# Tuning a helical minibinder against a bacterial amidase domain

Our starting design is an 88-residue helical minibinder, which meets its target mainly through its first, third and fifth helices and its final residue. The target comes from a bacterial N-acetylmuramoyl-L-alanine amidase domain-containing protein. Every structure and binding effect here is a computational prediction, not a measurement.

Target sequence: MKIINKCLIKEEFEEYIKKKRISRKIDKVVLHHTWDTIEQWQKGEVSCNYYKKMYEEKGWESGPHLFVAPEGIWLFTDINIQGTHSNEGNRGSIGIEMVGRYDDRLPSGKVWENTKAVLKVLLTKLNLKLKDIRFHREYNPHKSCPGKAVTKKWLRAQLKNCLI

Starting binder: MTPREELERLRDAARRVARVVDALRRGDPSATLADARAAIAEARRVFDEYRRQHPGSPAARDLAEIDFDSADVNPTHVQQQIKFQLFH

This is the structural model for those sequences.
């Protein structure tokens, strides 16, 4: 499978999306977590190339669009290509993977700062609203993704001042 | 048992595998390969029961992708597959 595999800081990501010509209908974003930890990511035990190999073993030709890490936003599947990340949630979406394990703790720090920036930039570009942010488990209820601690109530509280 | 409780039972078994395999990867002397195999065998029993009771469900199809037969030589690989289906 082909991946971009490039890391952008928040400001570079905003400019990248601002200039990006969108060539498919996108009407939602789907939020995920890797469940692999930030420590595992920082040690290089998991990475975009690690997930590429994992998805290739499943026979996938695409993956999620973005991995959000402390150092920035990693471009994975081109946003003009339909991703593979959430079954019925794949169509018409951008798949966003927060690096970390959020079953027992909320996203915070640099990962959450970068994720909020991604959400703001994408919702603005695509003319989407807060209700258009979906969770992976809405499409696959046996999964805890994007983390048991990550709820719609919490998300709304976090974003209401950013997306007025 | 409610549907929510059934799904949490799957995740509980998956968490037990993750704890043992993470301990092995850290070099924790209290964790053994036999412990990892035992945790994986228990997860297999829990998942197989769910699959029998809910054939054709999305969860049952995802759980069927796990190659449990490789656990004797590669418990880390089995844990990766379990992690993918239940958490990722």
């Amino acid at each position: 499978m082909k991946i971009i595999n490039k890391c952008l800081i928040k400001e570079e990501f905003e400019e990248y999306i601002k200039k990006k010509r969108i060539s498919r209908k996108i009407d939602k974003v789907v939020l995920h977590h890797t469940w692999d930890t930030i420590e595992q990511w920082q040690k290089g035990e998991v990475s975009c190339n690690y997930y590429k190999k994992m998805y290739e073993e499943k026979g996938w030709e695409s993956g999620p669009h973005l991995f959000v890490a402390p150092e920035g936003i990693w471009l994975f599947t081109d946003i003009n290509i339909q991703g593979t990340h959430s079954n019925e949630g794949n169509r018409g979406s951008i798949g966003i993977e927060m690096v970390g394990r959020y079953d027992d703790r909320l996203p915070s720090g640099k990962v959450w700062e970068n994720t909020k920036a991604v959400l703001k930039v994408l919702l603005t570009k695509l003319n989407l609203k807060l209700k258009d942010i979906r969770f992976h488990r809405e499409y696959n209820p046996h999964k805890s993704c994007p983390g048991k601690a990550v709820t719609k109530k919490w998300l709304r509280a976090q974003l209401k001042n950013c997306l007025i | 048992m409610t549907p929510r409780e059934e799904l949490e039972r799957l995740r509980d078994a998956a968490r037990r595998v993750a704890r043992v395999v993470d301990a092995l990867r850290r070099g924790d002397p209290s964790a053994t390969l036999a412990d990892a195999r035992a945790a994986i065998a228990e997860a297999r029993r829990v998942f197989d029961e769910y699959r029998r009771q809910h054939p054709g469900s999305p969860a049952a199809r995802d759980l069927a992708e796990i190659d449990f037969d490789s656990a004797d030589v590669n418990p880390t690989h089995v844990q990766q597959q379990i992690k993918f289906q239940l958490f990722h």

The binder's first and third helices approach the target loop around His142. Its C-terminal stretch, Lys83 to His88, runs between that loop and the target's Trp35, Met54 and Tyr55. Each design mutates the best binder so far, which we call the template, and is compared with it.

## 1. Arg4 to Glu

We begin in the binder's first helix, where Arg4 has no stable contact with the target. With Glu there, predicted affinity is essentially unchanged. Glu4 makes no lasting contact either, which probably explains why reversing the charge matters so little. The template stays.

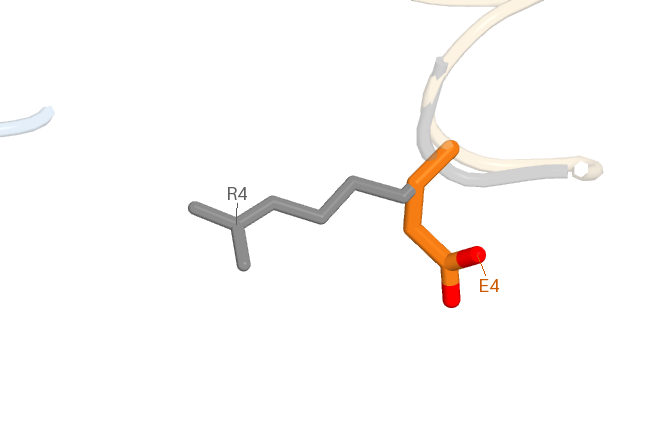
Arg4 to Glu, with no target residue close enough to draw; close-ups show old side chains in gray, new ones in orange and target residues in blue. Each close-up shows one of several predicted models, with close polar atoms joined by dashes; the text follows the consensus of the predictions, so the two can differ.

## 2. Asp62 to Gln and Phe84 to His

Binder Asp62, in the third helix, hydrogen-bonds to and rests against target His142. Phe84, in the fifth, nestles among the target's Met54, Tyr55, Lys58 and Trp60. The double mutant ranks lower and is dropped. Gln62 keeps the hydrogen bond but loses the packing, and His84 no longer reaches Tyr55. A smaller, more polar ring may suit this hydrophobic patch less well, though either mutation could be responsible.

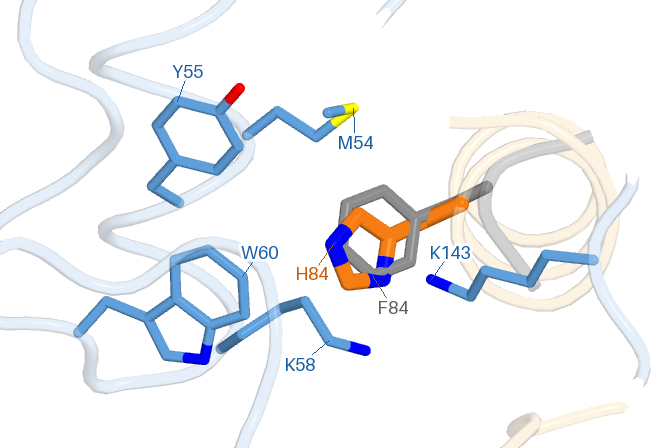
Phe84 to His, beside target Met54, Tyr55, Lys58 and Trp60.

## 3. Lys83 to His and Phe87 to Ser

Both binder residues lie against target Trp35. Lys83 also forms a salt bridge with target Asp36 and a hydrogen bond with Tyr50, while Phe87's backbone bonds to His33. These mutations are expected to reduce affinity, so we keep the template. Both replacements still touch Trp35, but His83 loses Asp36 and Tyr50. The missing charge and the missing aromatic bulk are both plausible causes.

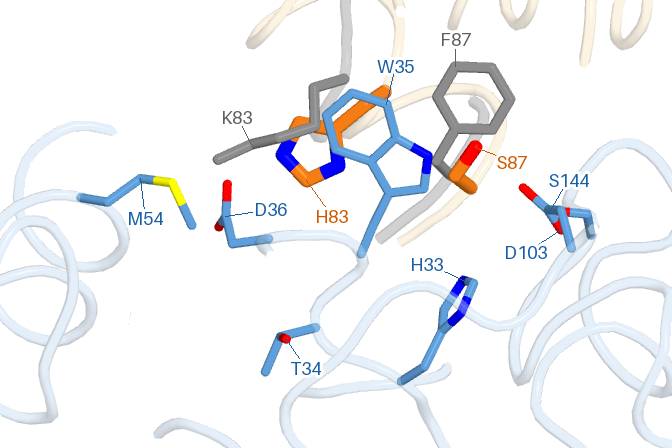
Lys83 to His and Phe87 to Ser, near target His33, Trp35 and Asp36.

## 4. Ser70 to Arg and His88 to Phe

Ser70, in the binder's fourth helix, makes no steady contact. The terminal His88 touches target Thr34 and Tyr51, hydrogen-bonding to Tyr55 and the Thr34 backbone. Predicted affinity rises, and this design becomes the template. Phe88 gives up those side-chain hydrogen bonds but extends its packing to Met54, Tyr55 and Glu97, while Arg70 stays off the interface. A nonpolar ring filling a tyrosine-lined pocket is the likelier explanation, although the pair is tested together.

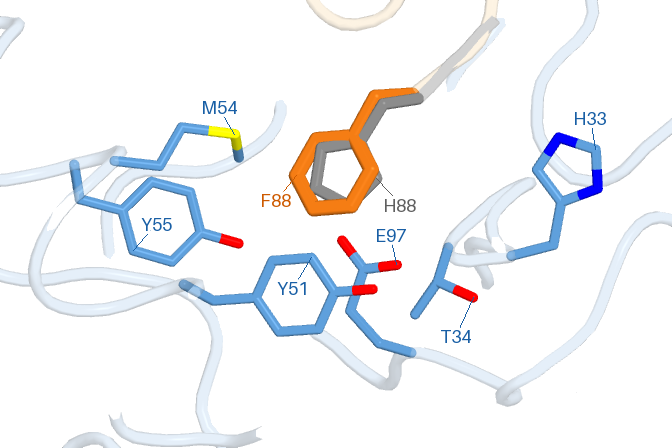
His88 to Phe, among target Thr34, Tyr51, Met54, Tyr55 and Glu97.

## 5. Phe84 to Arg and Gln85 to Asn

Binder Phe84 occupies the patch around target Met54, while Gln85 only grazes target Lys58, His142 and Lys143. This design is a far poorer predicted binder and is discarded. Arg84 gains a salt bridge to target Glu57, but loses Tyr55 and Trp60 and brings positive charge near Lys58. Asn85 adds a backbone hydrogen bond to His142. The new polar contacts apparently cannot replace the aromatic packing.

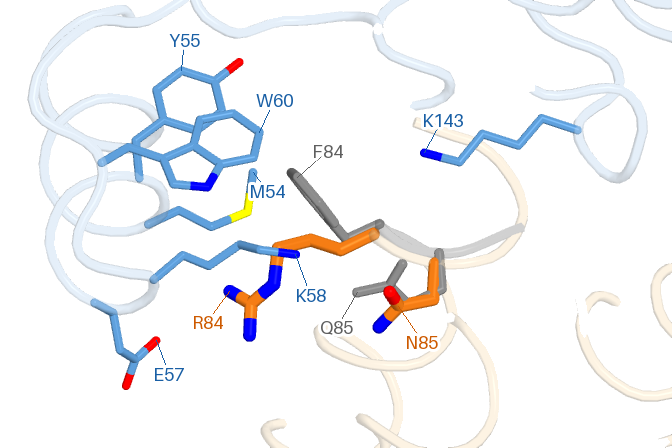
Phe84 to Arg and Gln85 to Asn, near target Tyr55, Glu57, Lys58 and Trp60.

## 6. Leu7 to Phe

In the current template, Leu7 of the binder's first helix leans on target His142. The Phe variant outperforms it in silico and takes its place. Phe7 covers both Pro141 and His142, and its broad, flat face plausibly fits their rings better than leucine does.

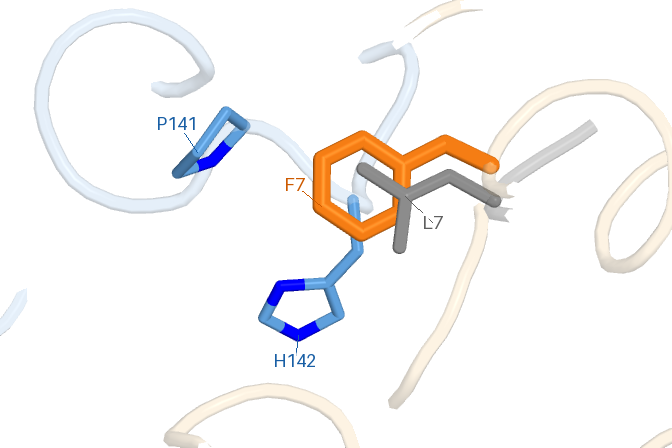
Leu7 to Phe, beside target Pro141 and His142.

## 7. Phe87 to Ile and Phe88 to Ile

The binder's Phe87 lies against target Trp35, and Phe88 fills the pocket by Tyr51 and Tyr55. Predicted affinity falls sharply, and neither mutation is kept. Ile87 still touches Trp35, but Ile88 abandons the pocket and settles against Trp35 too. Hydrophobicity alone seems insufficient here: the shape and reach of a ring probably matter.

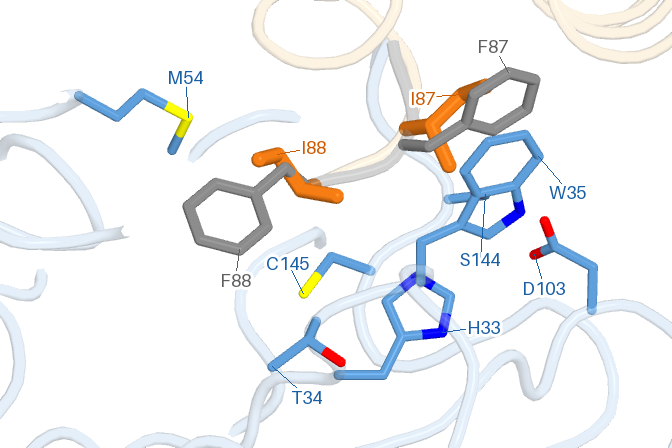
Phe87 to Ile and Phe88 to Ile, near target Thr34, Trp35 and Met54.

## 8. Pro3 to Gln and Ala38 to Arg

These residues sit in the binder's first and second helices, and neither has a steady target contact. The design ranks higher, and we carry both mutations forward. Gln3 and Arg38 also stay clear of the target, so the contacts do not explain the gain.

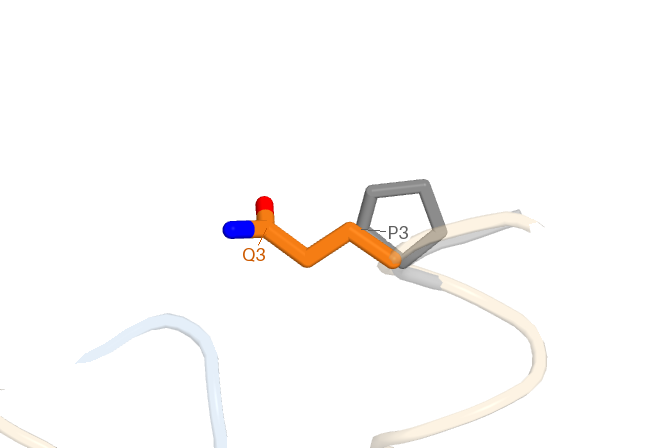
Pro3 to Gln, with no target residue close enough to draw.

## 9. Phe7 to Leu and Phe88 to His

Here two binder positions return to their starting residues: Phe7, on target Pro141 and His142, and Phe88, in the tyrosine pocket. The design underperforms by a wide margin in silico, so both phenylalanines stay. Leu7 still touches Pro141 and His142. His88 recovers its hydrogen bonds but loses packing against Met54, Tyr55 and Glu97. This fits designs 4 and 6, though we cannot divide the loss between the mutations.

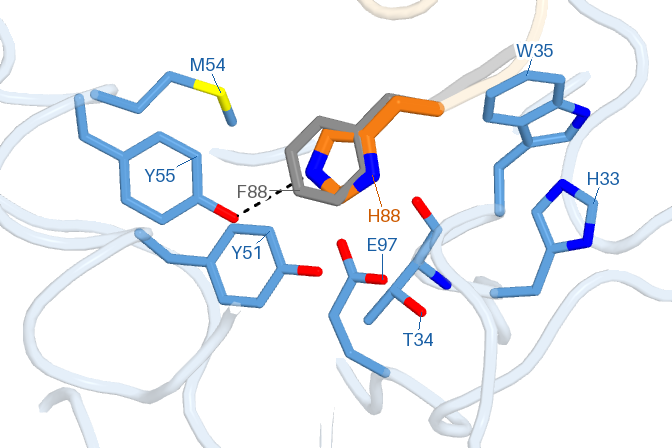
Phe88 to His, among target Thr34, Tyr51, Met54, Tyr55 and Glu97.

## 10. Arg11 to His

Binder Arg11, in the first helix, hydrogen-bonds to the backbone of target His142 and touches Ser144. With His, the design ranks about level, and the template stays. His11 keeps both interactions and adds packing and a hydrogen bond with target Lys148. Extra contacts need not bring a predicted gain.

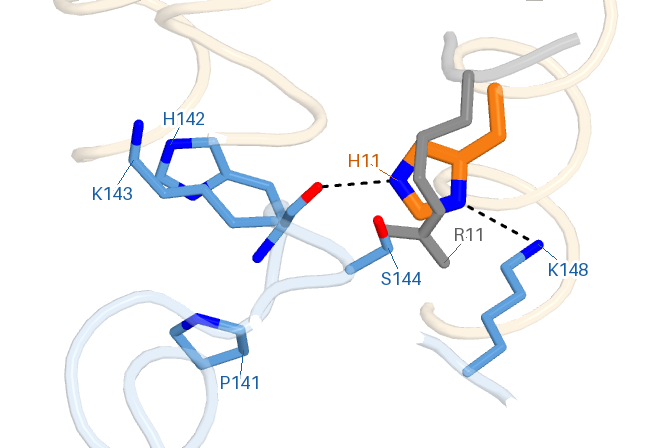
Arg11 to His, beside target His142, Ser144 and Lys148.

## 11. Gln79 to Tyr and Lys83 to Arg

In the binder's fifth helix, Gln79 brushes target Trp35, and Lys83 engages Trp35, Asp36 and Tyr50. Predicted affinity holds roughly steady, and we adopt neither mutation. Tyr79 hydrogen-bonds to Trp35, while Arg83 preserves the Asp36 salt bridge and the Tyr50 hydrogen bond. Either long, positive side chain seems able to serve at 83.

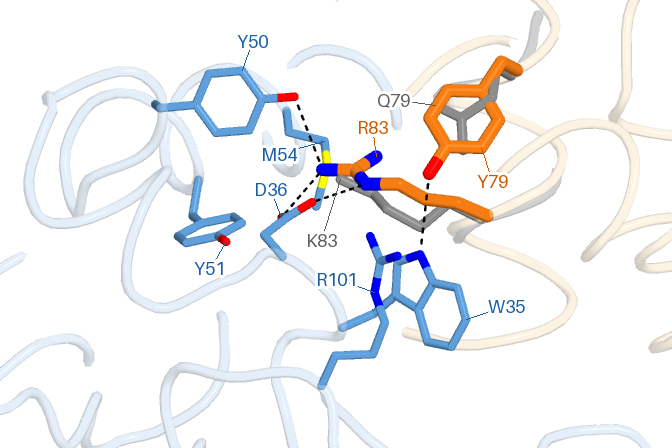
Gln79 to Tyr and Lys83 to Arg, near target Trp35, Asp36 and Tyr50.

## 12. Leu86 to Thr and Phe87 to Ser

Binder Leu86 rests on target His142 and pairs its backbone with Ser144, while Phe87 contacts His33 and Trp35. The design ranks far lower and is set aside. No reliable bound arrangement emerges, so we cannot read new contacts. Ser87 still allowed one in design 3, suggesting that the trouble is Thr86, or the loss of both hydrophobic side chains at once.

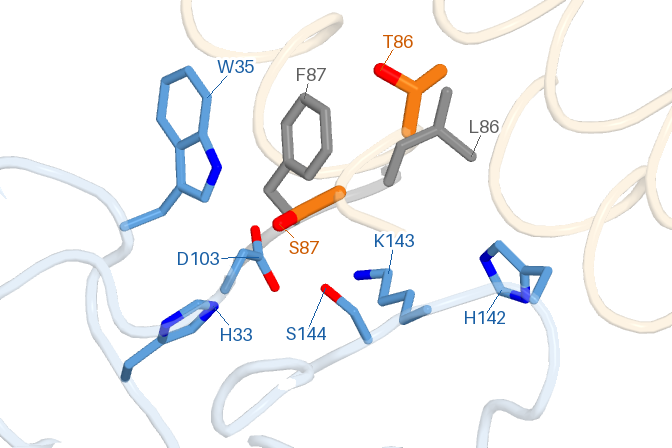
Leu86 to Thr and Phe87 to Ser, near target Trp35, His142 and Ser144.

## 13. Arg51 to Ala

The binder's Arg51, in its second helix, has no lasting contact with the target. Trimming it to Ala leaves predicted affinity much the same, and the template stands. Ala51 is also off the interface, so there is presumably little to gain or lose.

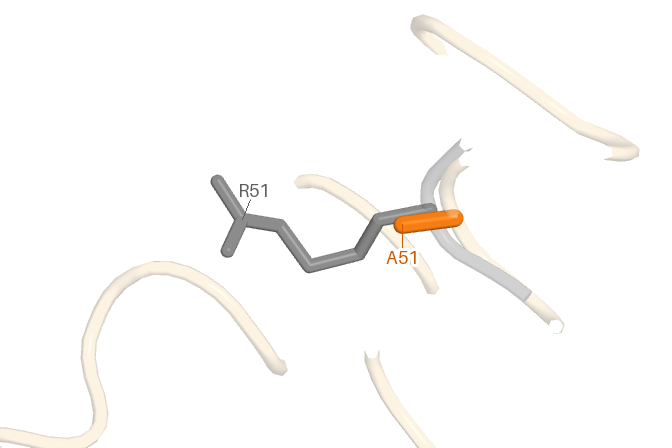
Arg51 to Ala, with no target residue close enough to draw.

## 14. Arg11 to His and Gln79 to Phe

Binder Arg11 contacts target His142 and Ser144, and Gln79 skims Trp35. This pair is expected to enhance affinity, giving us a new template. His11 again reaches target Lys148, and Phe79 now packs against Trp35. Since His11 alone made little difference, the gain probably comes from this ring-on-ring contact, perhaps with His11's help. Tyr79, paired with Arg83, formed a hydrogen bond instead and brought no such gain.

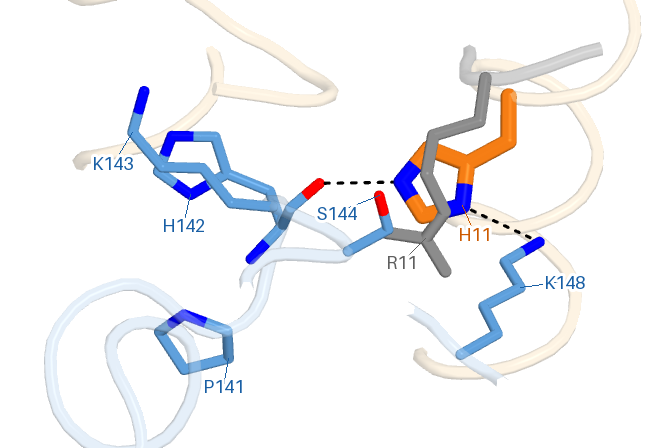
Arg11 to His, beside target His142, Ser144 and Lys148.

## 15. Phe87 to Lys

Binder Phe87 sits against target Trp35, with its backbone bonded to His33. With Lys there, predicted affinity falls steeply, so Phe87 stays. Lys87 loses both interactions, instead forming a salt bridge with target Glu97 and touching Lys143. That ion pair probably cannot repay the lost packing and the cost of drawing a charge out of water.

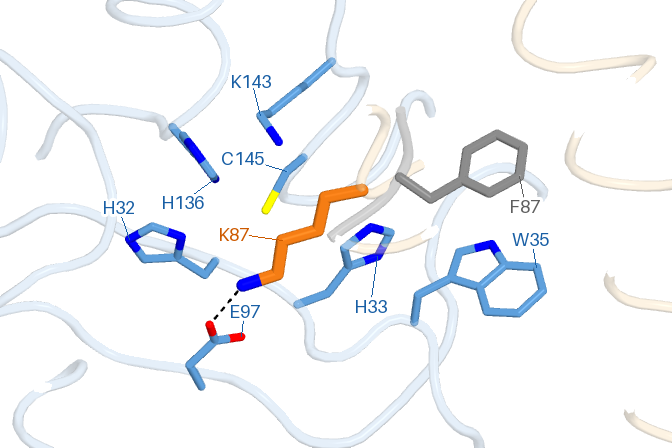
Phe87 to Lys, near target His33, Trp35, Glu97 and Lys143.

## 16. Pro58 to Ala and Glu65 to Asp

In the binder's third helix, Pro58 lightly touches target His142, and Glu65 forms a salt bridge with target Lys58. The design ranks about the same, and we keep the template. Ala58 remains peripheral, and the shorter Asp65 loses the salt bridge, which suggests that this bridge contributes little.

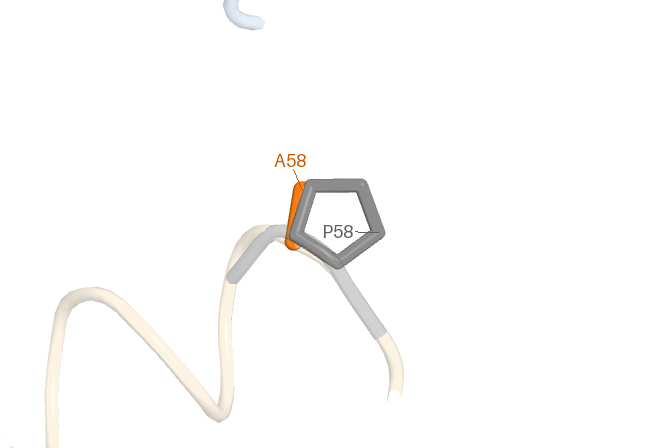
Pro58 to Ala, with no target residue close enough to draw.

## What the predictions favor

The best design overall is design 14, a far better predicted binder than the start, with a confidently modelled interface. It carries Gln3, Phe7, His11, Arg38, Arg70, Phe79 and Phe88.

Final binder: MTQREEFERLHDAARRVARVVDALRRGDPSATLADARRAIAEARRVFDEYRRQHPGSPAARDLAEIDFDRADVNPTHVFQQIKFQLFF

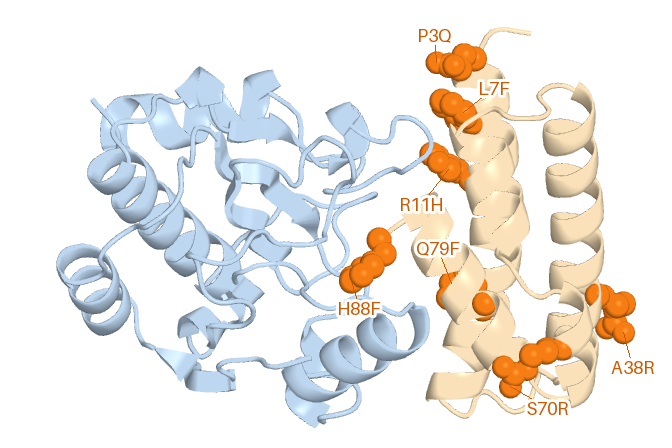
The final complex, with the target in pale blue, the binder in pale orange and side chains that differ from the start as orange spheres.

The predictions favor aromatic packing, centered on the binder's C-terminus. Phe84 covers the target's Met54 and Trp60, Phe87 meets Trp35, and Phe88 fills the pocket by Tyr51 and Tyr55. Binder Phe7, on target Pro141 and His142, and probably Phe79, on Trp35, extend that pattern.

Around this core, the predictions support a long, positive side chain at binder position 83, facing target Asp36. They also favor keeping Leu86 and Asp62 against target His142, though neither is tested alone. Backbone hydrogen bonds from the binder's tail to target His33, Lys143 and Ser144 appear to hold it in register. Position 11 accepts Arg or His.

Avoid replacing the phenylalanines at 84, 87 and 88 with smaller, polar or charged residues. Every design that does so ranks lower, even when it gains a hydrogen bond or a salt bridge.